Nanobody mutations against an Agrococcus jejuensis GCN5-related N-acetyltransferase

Target, the GCN5-related N-acetyltransferase: MRSHPSPPDGTTDAADSRQPLVSRRAPPYPGCMSESPEVEIVDAAEQGRFELRVGGELVSFVDYADHDGRRAFPHTQTYPEFGGRGYGTQVVRAALDEAVAAGRSVVPSCPFVRAVVQQHPAEYGALVA

Starting binder, a 120-residue nanobody: QVQLQESGGGLVQPGGSLRLSCAASGSFSRVNVMGWYRQTPGNQRELVATIGSYRAKKYADSLKGRFTISRENAENTVYLQMNSLKPEDTAIYYCKYHALVGRGRQAEYWGQGTQVTVSS

The two are predicted to dock like this:
Amino acid sequence: MRSHPSPPDGTTDAADSRQPLVSRRAPPYPGCMSESPEVEIVDAAEQGRFELRVGGELVSFVDYADHDGRRAFPHTQTYPEFGGRGYGTQVVRAALDEAVAAGRSVVPSCPFVRAVVQQHPAEYGALVA
Amino acid sequence: QVQLQESGGGLVQPGGSLRLSCAASGSFSRVNVMGWYRQTPGNQRELVATIGSYRAKKYADSLKGRFTISRENAENTVYLQMNSLKPEDTAIYYCKYHALVGRGRQAEYWGQGTQVTVSS
Repeated sequence: MRSHPSPPDGTTDAADSRQPLVSRRAPPYPGCMSESPEVEIVDAAEQGRFELRVGGELVSFVDYADHDGRRAFPHTQTYPEFGGRGYGTQVVRAALDEAVAAGRSVVPSCPFVRAVVQQHPAEYGALVA
Repeated sequence: QVQLQESGGGLVQPGGSLRLSCAASGSFSRVNVMGWYRQTPGNQRELVATIGSYRAKKYADSLKGRFTISRENAENTVYLQMNSLKPEDTAIYYCKYHALVGRGRQAEYWGQGTQVTVSS
């Protein structure tokens, strides 16, 4: 049977430990650093937004509104005490990836969302109607 | 082409736990969603949980807090941790892979299912 208590090779600790998480692209850290607080991103459909939480605390979100088969993203927020750590980009990319998988057309009303789309045109350029 | 192999099902007593795994093989889209659905006899498959390649999660409302979906970076494997199992969780659990495979086209792939039975 396929094991899933993974061996100590790349599945549990193949991570970069060189940089703090705040101002760098923050890949997983190996070994002892597996205790890092878990980021969880959830489509909170009742609130019409994707939410990013760390340790259960809401850190960042991107609002969406669906109209005529298009998903607008009019607003994003990362709470100030969590700023500069890439959380806003993470939650926006999660929402855009869902739109790609679902075949959605997207209206990036929020300038932050628009910037992310423009920075990754091969991934997200086709979303913009 | 994507093939999905579920494992981890079985018989468990009420209150117990199981961890389902779904290993995906084949040619993958960079952006995809994988997830779990379940089916009881005479009913349609119902959503349990999904997770995108950028790790956005979605759960059926009735299962929040008991079930957790996760995804391994390098293996295209998703897991469903099922805690506090109840007899009504008895079902065949199917893994699903969903992705856009060209302009305007979507592909769905399903596993063959793994039986979960919660019974004393």

The site combined a helical face of the target (Arg93, Ala94, Asp97, Val100, Glu123) with strand residues Ile41, Asp43 and Phe50. The binder's CDR1 lay against the helices, while CDR2 reached both helix and strands. Numbering is sequential along each chain and follows no antibody scheme. All structures and outcomes here were computed from models of the interface, and none was measured. Each step mutated the template, meaning the best binder so far.

1. Ala99Ser changed a CDR3 residue with no stable target contact. The prediction was that it may render the binder less potent at binding than the template. The variant could not be placed reliably, and contacts did not explain the loss.

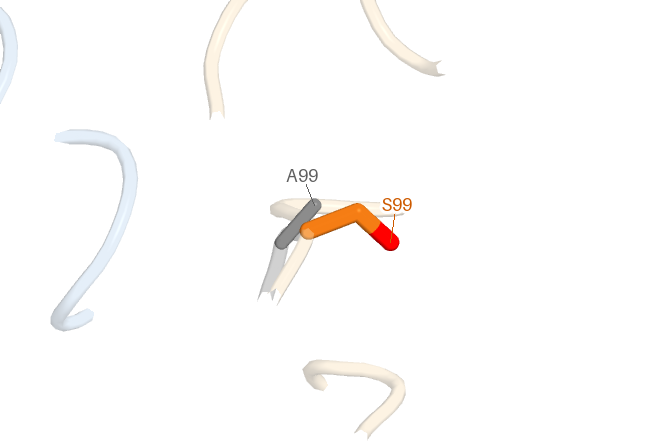
Ala99Ser laid onto the earlier pose, with the old side chain gray, the new one orange and no target residue (otherwise blue) near enough to draw. Each close-up shows one of several predicted models, with close polar atoms joined by dashes; only those that persist from model to model count as bonds in the text.

2. Tyr54Thr replaced a CDR2 ring that rested on target Arg93, Ala94 and Asp97. Predicted affinity decreased relative to the template. No dependable pose emerged, but threonine was probably too short to cover that stretch of helix.

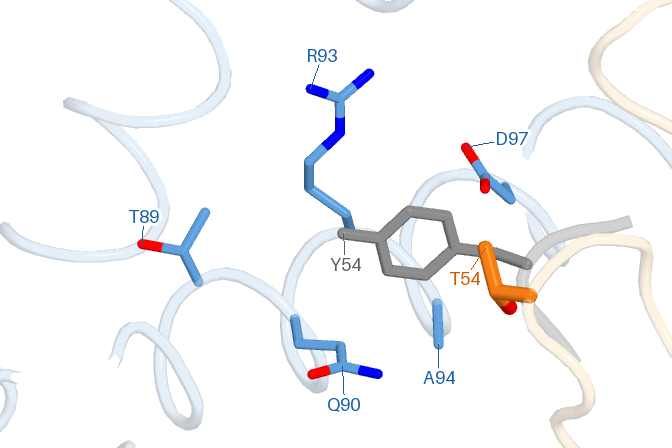
Tyr54Thr with target Thr89, Gln90, Arg93, Ala94 and Asp97.

3. Arg55Tyr altered a CDR2 residue that only grazed target Ile41. Binding-wise, the variant was predicted to be impaired. Its placement was uncertain, and so slight an original contact offered little explanation.

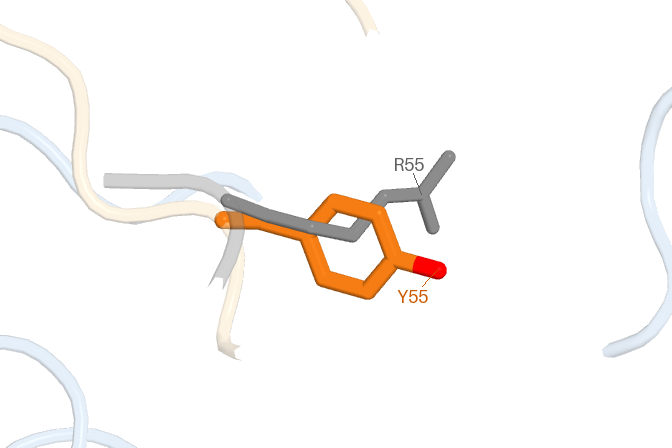
Arg55Tyr, with no target residue close enough to draw.

4. Arg30Met removed a CDR1 charge that formed a salt bridge with target Glu123 while lying near the like charge of target Arg93. The mutation weakened modelled binding. The pose was unresolved; losing the salt bridge may have outweighed any relief from repulsion.

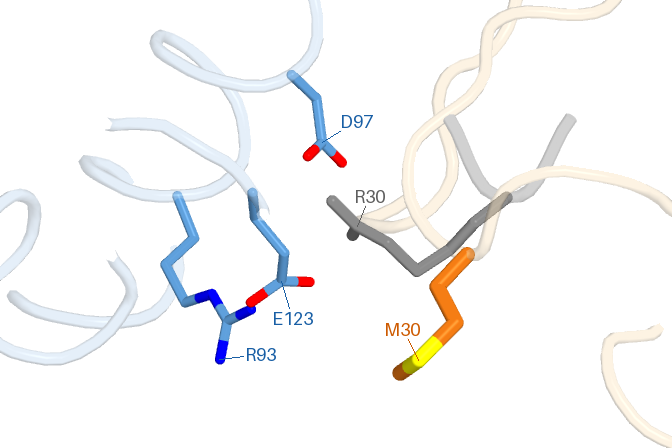
Arg30Met with target Arg93, Asp97 and Glu123.

5. Ala56Leu enlarged a CDR2 side chain that touched target Ile41 and Phe50. Set against the template, the variant was a stronger predicted binder and was carried forward. Leucine kept both contacts and added target Val42 and Glu98, probably filling a largely hydrophobic patch more completely. The pose shifted: binder Lys58 gained a salt bridge to target Glu98, and binder Asp61 moved away from the like-charged target Glu46. Binder Tyr54 lost contact with target Asp97, and binder Lys57 lost its backbone hydrogen bond to target Asp43.

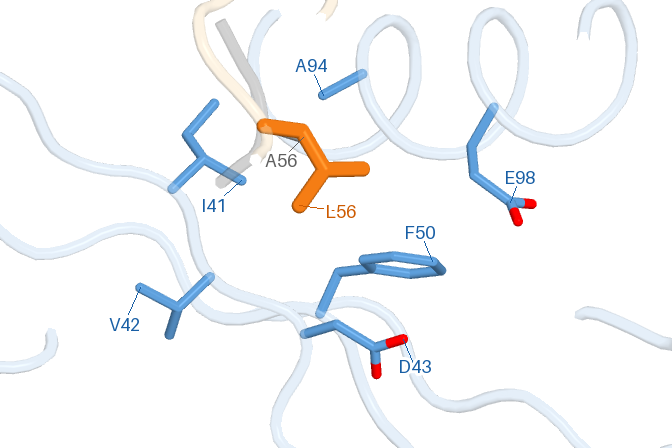
Ala56Leu with target Ile41, Val42, Phe50 and Glu98.

6. Val31Phe put a ring where CDR1 met target Asp97, Val100 and Glu123. The model suggested that it may make the binder less potent at binding than the template. No reliable pose was found, perhaps because the ring was too bulky for the space valine occupied.

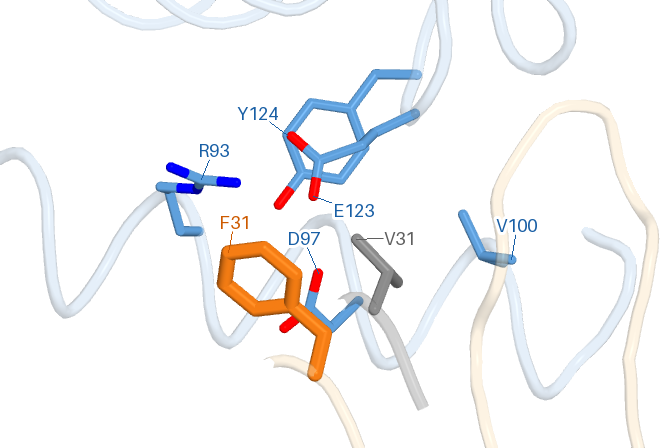
Val31Phe with target Asp97, Val100, Glu123 and Tyr124.

7. Gly102Ala added a methyl group at a CDR3 position lacking any persistent target contact. Computed affinity increased greatly, and the variant became the template. Alanine made no lasting contact either, and the shifted pose lost the contact of binder Tyr54 with target Gln90 and the salt bridge of binder Lys58 with target Glu98. Contacts did not account for the gain, though alanine may have restricted a flexible loop.

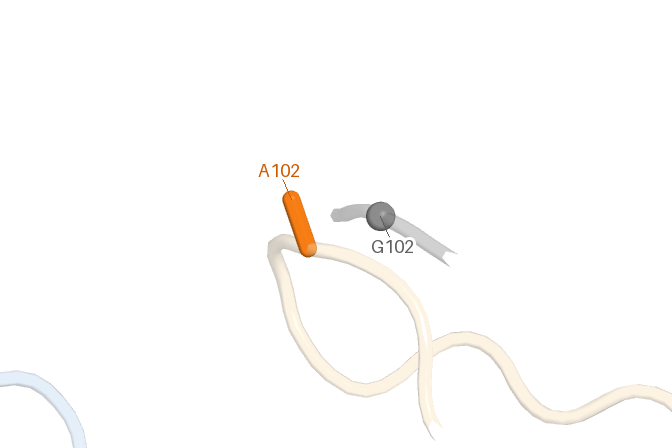
Gly102Ala with the old binder laid onto the new pose and no target residue in drawing range.

8. Arg30Thr + Tyr54Ile replaced both the arginine paired with target Glu123 and the tyrosine that lay on target Arg93 and Ala94, hydrogen-bonding to the former. In modelled binding, the variant was severely impaired. It had no trustworthy pose. Losing the charge and losing the ring could both have mattered, but their shares were inseparable.

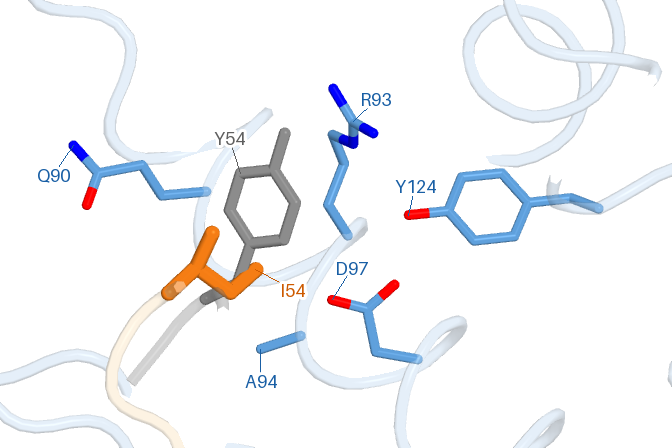
Tyr54Ile with target Gln90, Arg93, Ala94 and Asp97.

9. Val31Trp enlarged the residue sitting against target Asp97 and Val100. It greatly weakened predicted binding. Tryptophan touched target Asp97 and Ala101 in a shifted pose. Binder Tyr54 reached target Ile41 but lost its hydrogen bond to target Arg93, binder Ser53 lost its bond to target Asp97, and binder Arg30 stopped packing against target Glu123. As with phenylalanine, excess bulk was the likely problem.

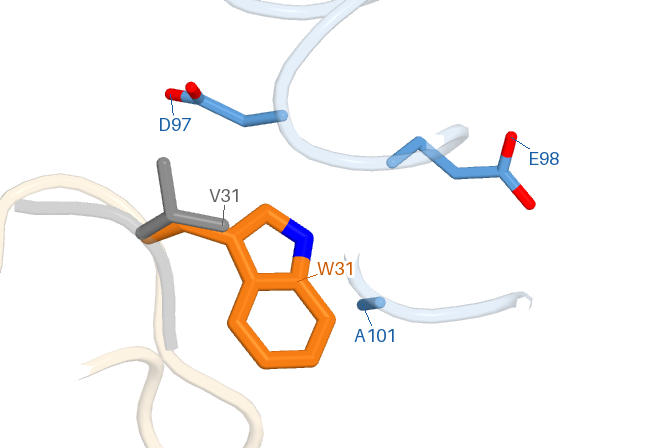
Val31Trp with target Asp97, Glu98 and Ala101, the old binder laid onto the new pose.

10. Leu100Met changed a CDR3 side chain in contact with target Val100. Compared with the template, the variant was a weaker predicted binder. Methionine touched the same residue, although the pose moved, so the contacts gave no clear reason.

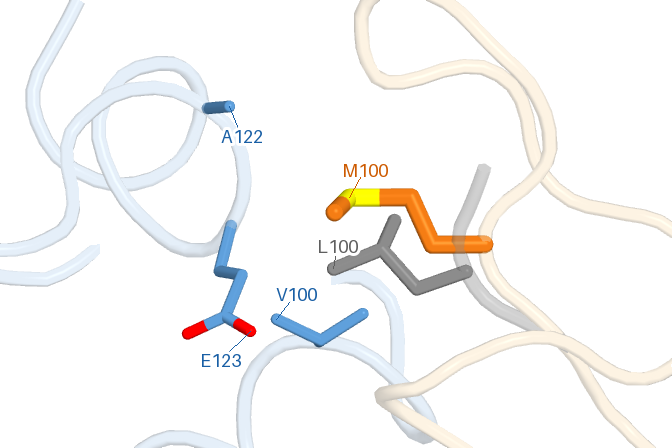
Leu100Met with target Val100, Ala122 and Glu123, the old binder laid onto the new pose.

11. Ser53Arg + Lys57Thr changed two CDR2 residues. The serine had hydrogen-bonded to target Asp97, while the lysine had a salt bridge to target Glu40 and a backbone bond to target Ile41. The prediction was that the pair may render the binder more potent at binding, and both were kept. Binder Arg53 formed salt bridges with target Asp97 and Glu123 and a hydrogen bond to target Tyr124, despite nearby target Arg93. Binder Thr57 retained only the backbone bond. As the pose shifted, binder Ala102 met target Val100 and Leu127, and binder Tyr54 regained target Gln90. Arginine's reach to both acids plausibly helped, but neither mutation was tested alone.

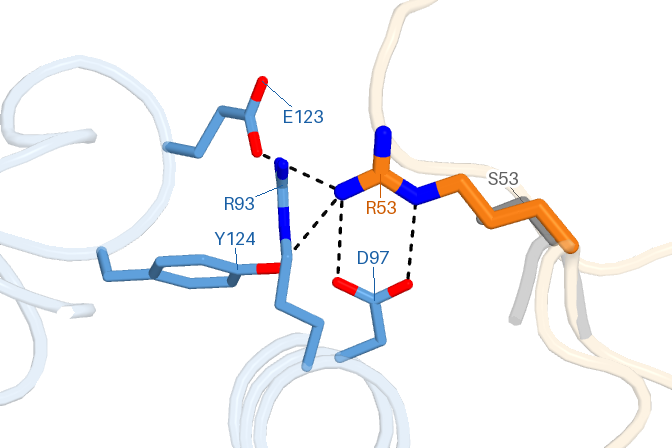
Ser53Arg with target Arg93, Asp97, Glu123 and Tyr124.

12. Tyr54Phe removed the hydroxyl from a residue that touched target Gln90, Arg93 and Ala94 and hydrogen-bonded to that arginine. Predicted affinity increased, making this variant the template. Phenylalanine gave up that bond but kept the packing, extended it to target Asp97 and made a backbone hydrogen bond with target Gln90. Binder Arg55 also gained contact with target Val39. The ring apparently sat better on the helix without its hydroxyl.

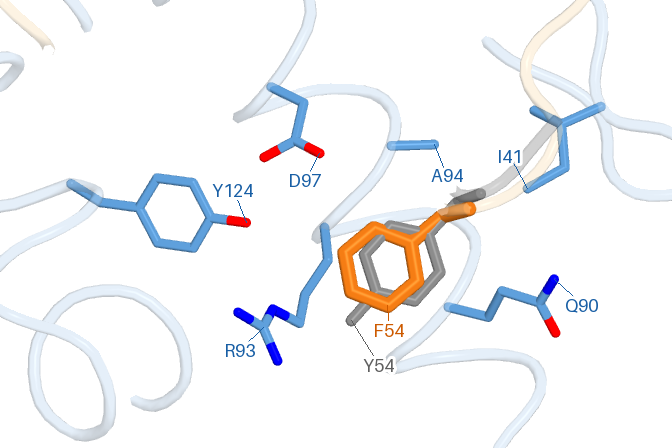
Tyr54Phe with target Gln90, Arg93, Ala94 and Asp97.

13. Leu56Ala reverted the residue contacting target Ile41, Val42, Phe50 and Glu98. Binding-wise, the variant was predicted to be strongly impaired. Alanine reached only target Ile41, and the pose shifted, costing CDR1 packing against target Asp97, Val100 and Glu123. New contacts from binder Val33 to target Ala101, and from binder Thr57 and Lys58 to target Asp43, did not compensate. This supported a role for leucine as a hydrophobic anchor.

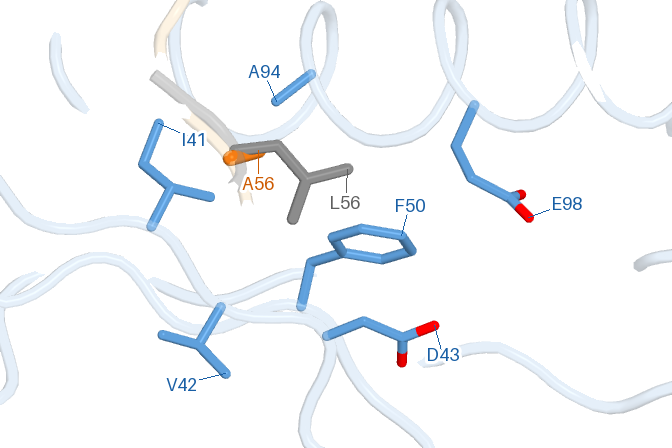
Leu56Ala with target Ile41, Val42, Phe50 and Glu98.

14. Arg30His + Leu56Ser replaced the arginine resting on target Glu123 and the leucine on the target's Ile41 and Phe50 patch. Together they sharply weakened computed binding. Histidine held no steady contact, and serine touched only target Ile41. The shifted pose gained the same contacts as in step 13, while binder Val31 and Phe54 lost target Asp97 and the latter lost its bond to target Gln90. The resemblance suggested that leucine's removal contributed, though histidine may have too.

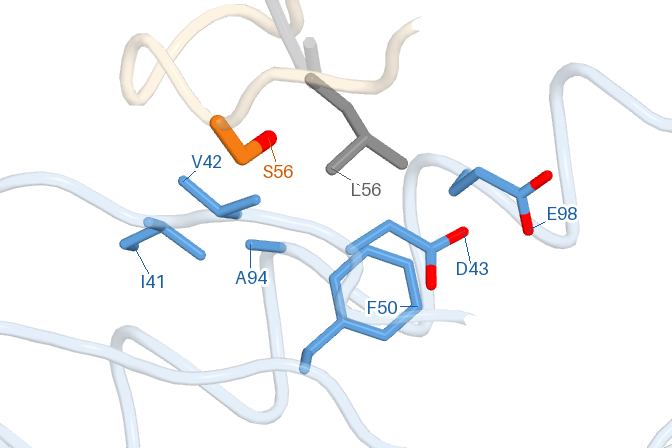
Leu56Ser with target Ile41, Val42, Asp43 and Phe50.

15. Thr57Trp placed a large ring on a residue whose backbone bonded to target Ile41. Against the template, the variant was a weaker binder in the model. Tryptophan kept that bond and touched target Val42, but binder Arg55 lost target Val39. The added bulk may have disturbed the fit along the strand.

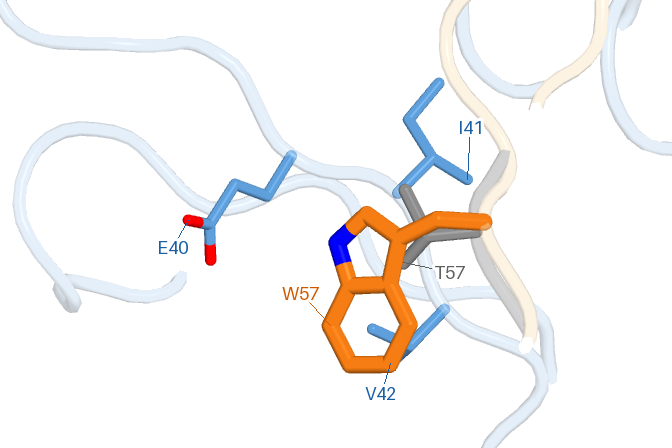
Thr57Trp with target Glu40, Ile41 and Val42.

16. Arg53Thr + Leu56Ser exchanged the arginine bridging target Asp97 and Glu123 and the leucine covering the target's strand patch. Modelling indicated that they may leave the binder far less potent at binding than the template. No pose was dependable. Two short polar side chains probably could supply neither the salt bridges nor the hydrophobic packing.

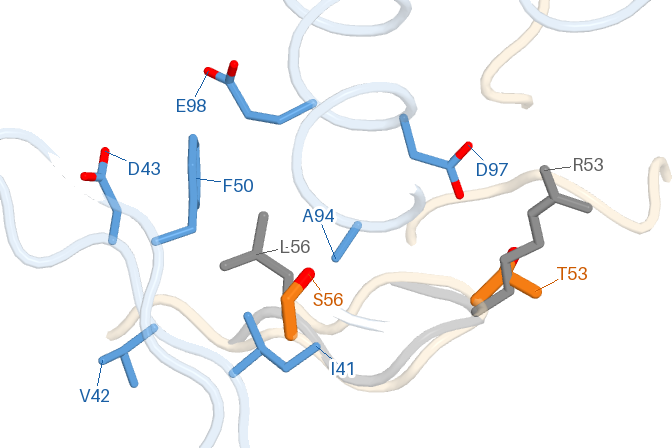
Arg53Thr + Leu56Ser laid onto the earlier pose, with target Ile41, Phe50, Asp97 and Glu98.

17. Arg55His + Leu100Met changed the arginine that touched target Val39 and shared a backbone bond with target Ile41, and the leucine now against target Ala101. Expected affinity was roughly maintained, and the template stayed as it was. Histidine kept the backbone bond without reaching target Val39, and methionine still touched target Ala101. The surviving contacts may explain the tolerance, though offsetting effects could not be excluded.

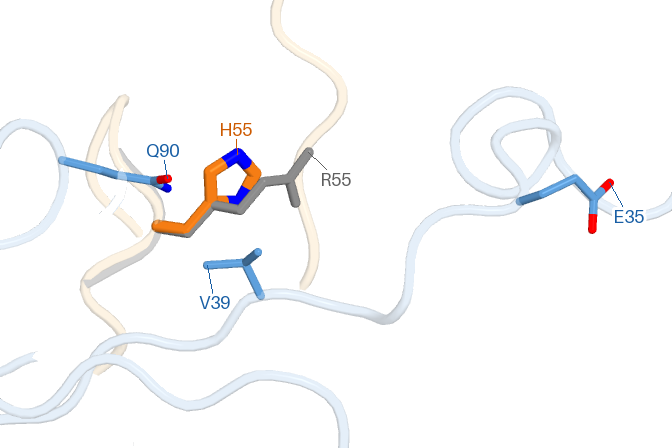
Arg55His with target Glu35, Val39 and Gln90.

The best design came from step 12 and carried Ser53Arg + Tyr54Phe + Ala56Leu + Lys57Thr + Gly102Ala. It had a confidently modelled interface and was predicted to bind far better than the start.

Final binder: QVQLQESGGGLVQPGGSLRLSCAASGSFSRVNVMGWYRQTPGNQRELVATIGRFRLTKYADSLKGRFTISRENAENTVYLQMNSLKPEDTAIYYCKYHALVARGRQAEYWGQGTQVTVSS

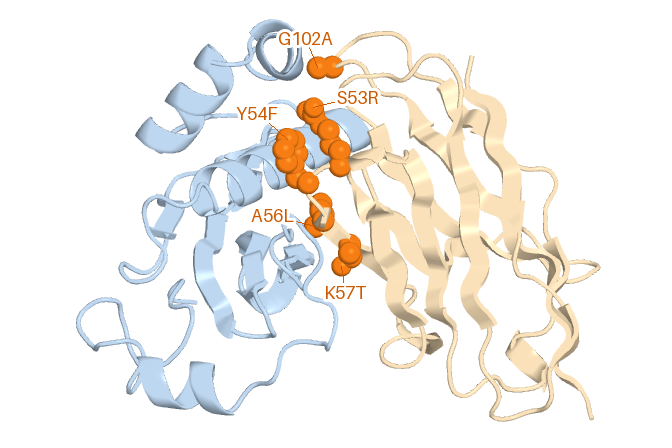
The final complex, target pale blue and binder pale orange, with side chains that differ from the start as orange spheres.

The predictions favored an interface carried by the binder's CDR2. Position 56 did best with leucine, large enough to cover the target's Ile41, Val42 and Phe50 patch. Position 54 preferred an aromatic ring, phenylalanine over tyrosine, along the target helix from Gln90 to Asp97. Arginine at 53, introduced together with threonine at 57, paired with target Asp97 and Glu123, while binder positions 55 and 57 held target Ile41 through their backbones. Around this core, the models favored arginine at 30, a compact valine at 31, leucine at 100 and alanine over glycine at 102. They disfavored small residues at 56, loss of the ring at 54, bulky aromatics at 31 or 57, tyrosine at 55 and serine at 99.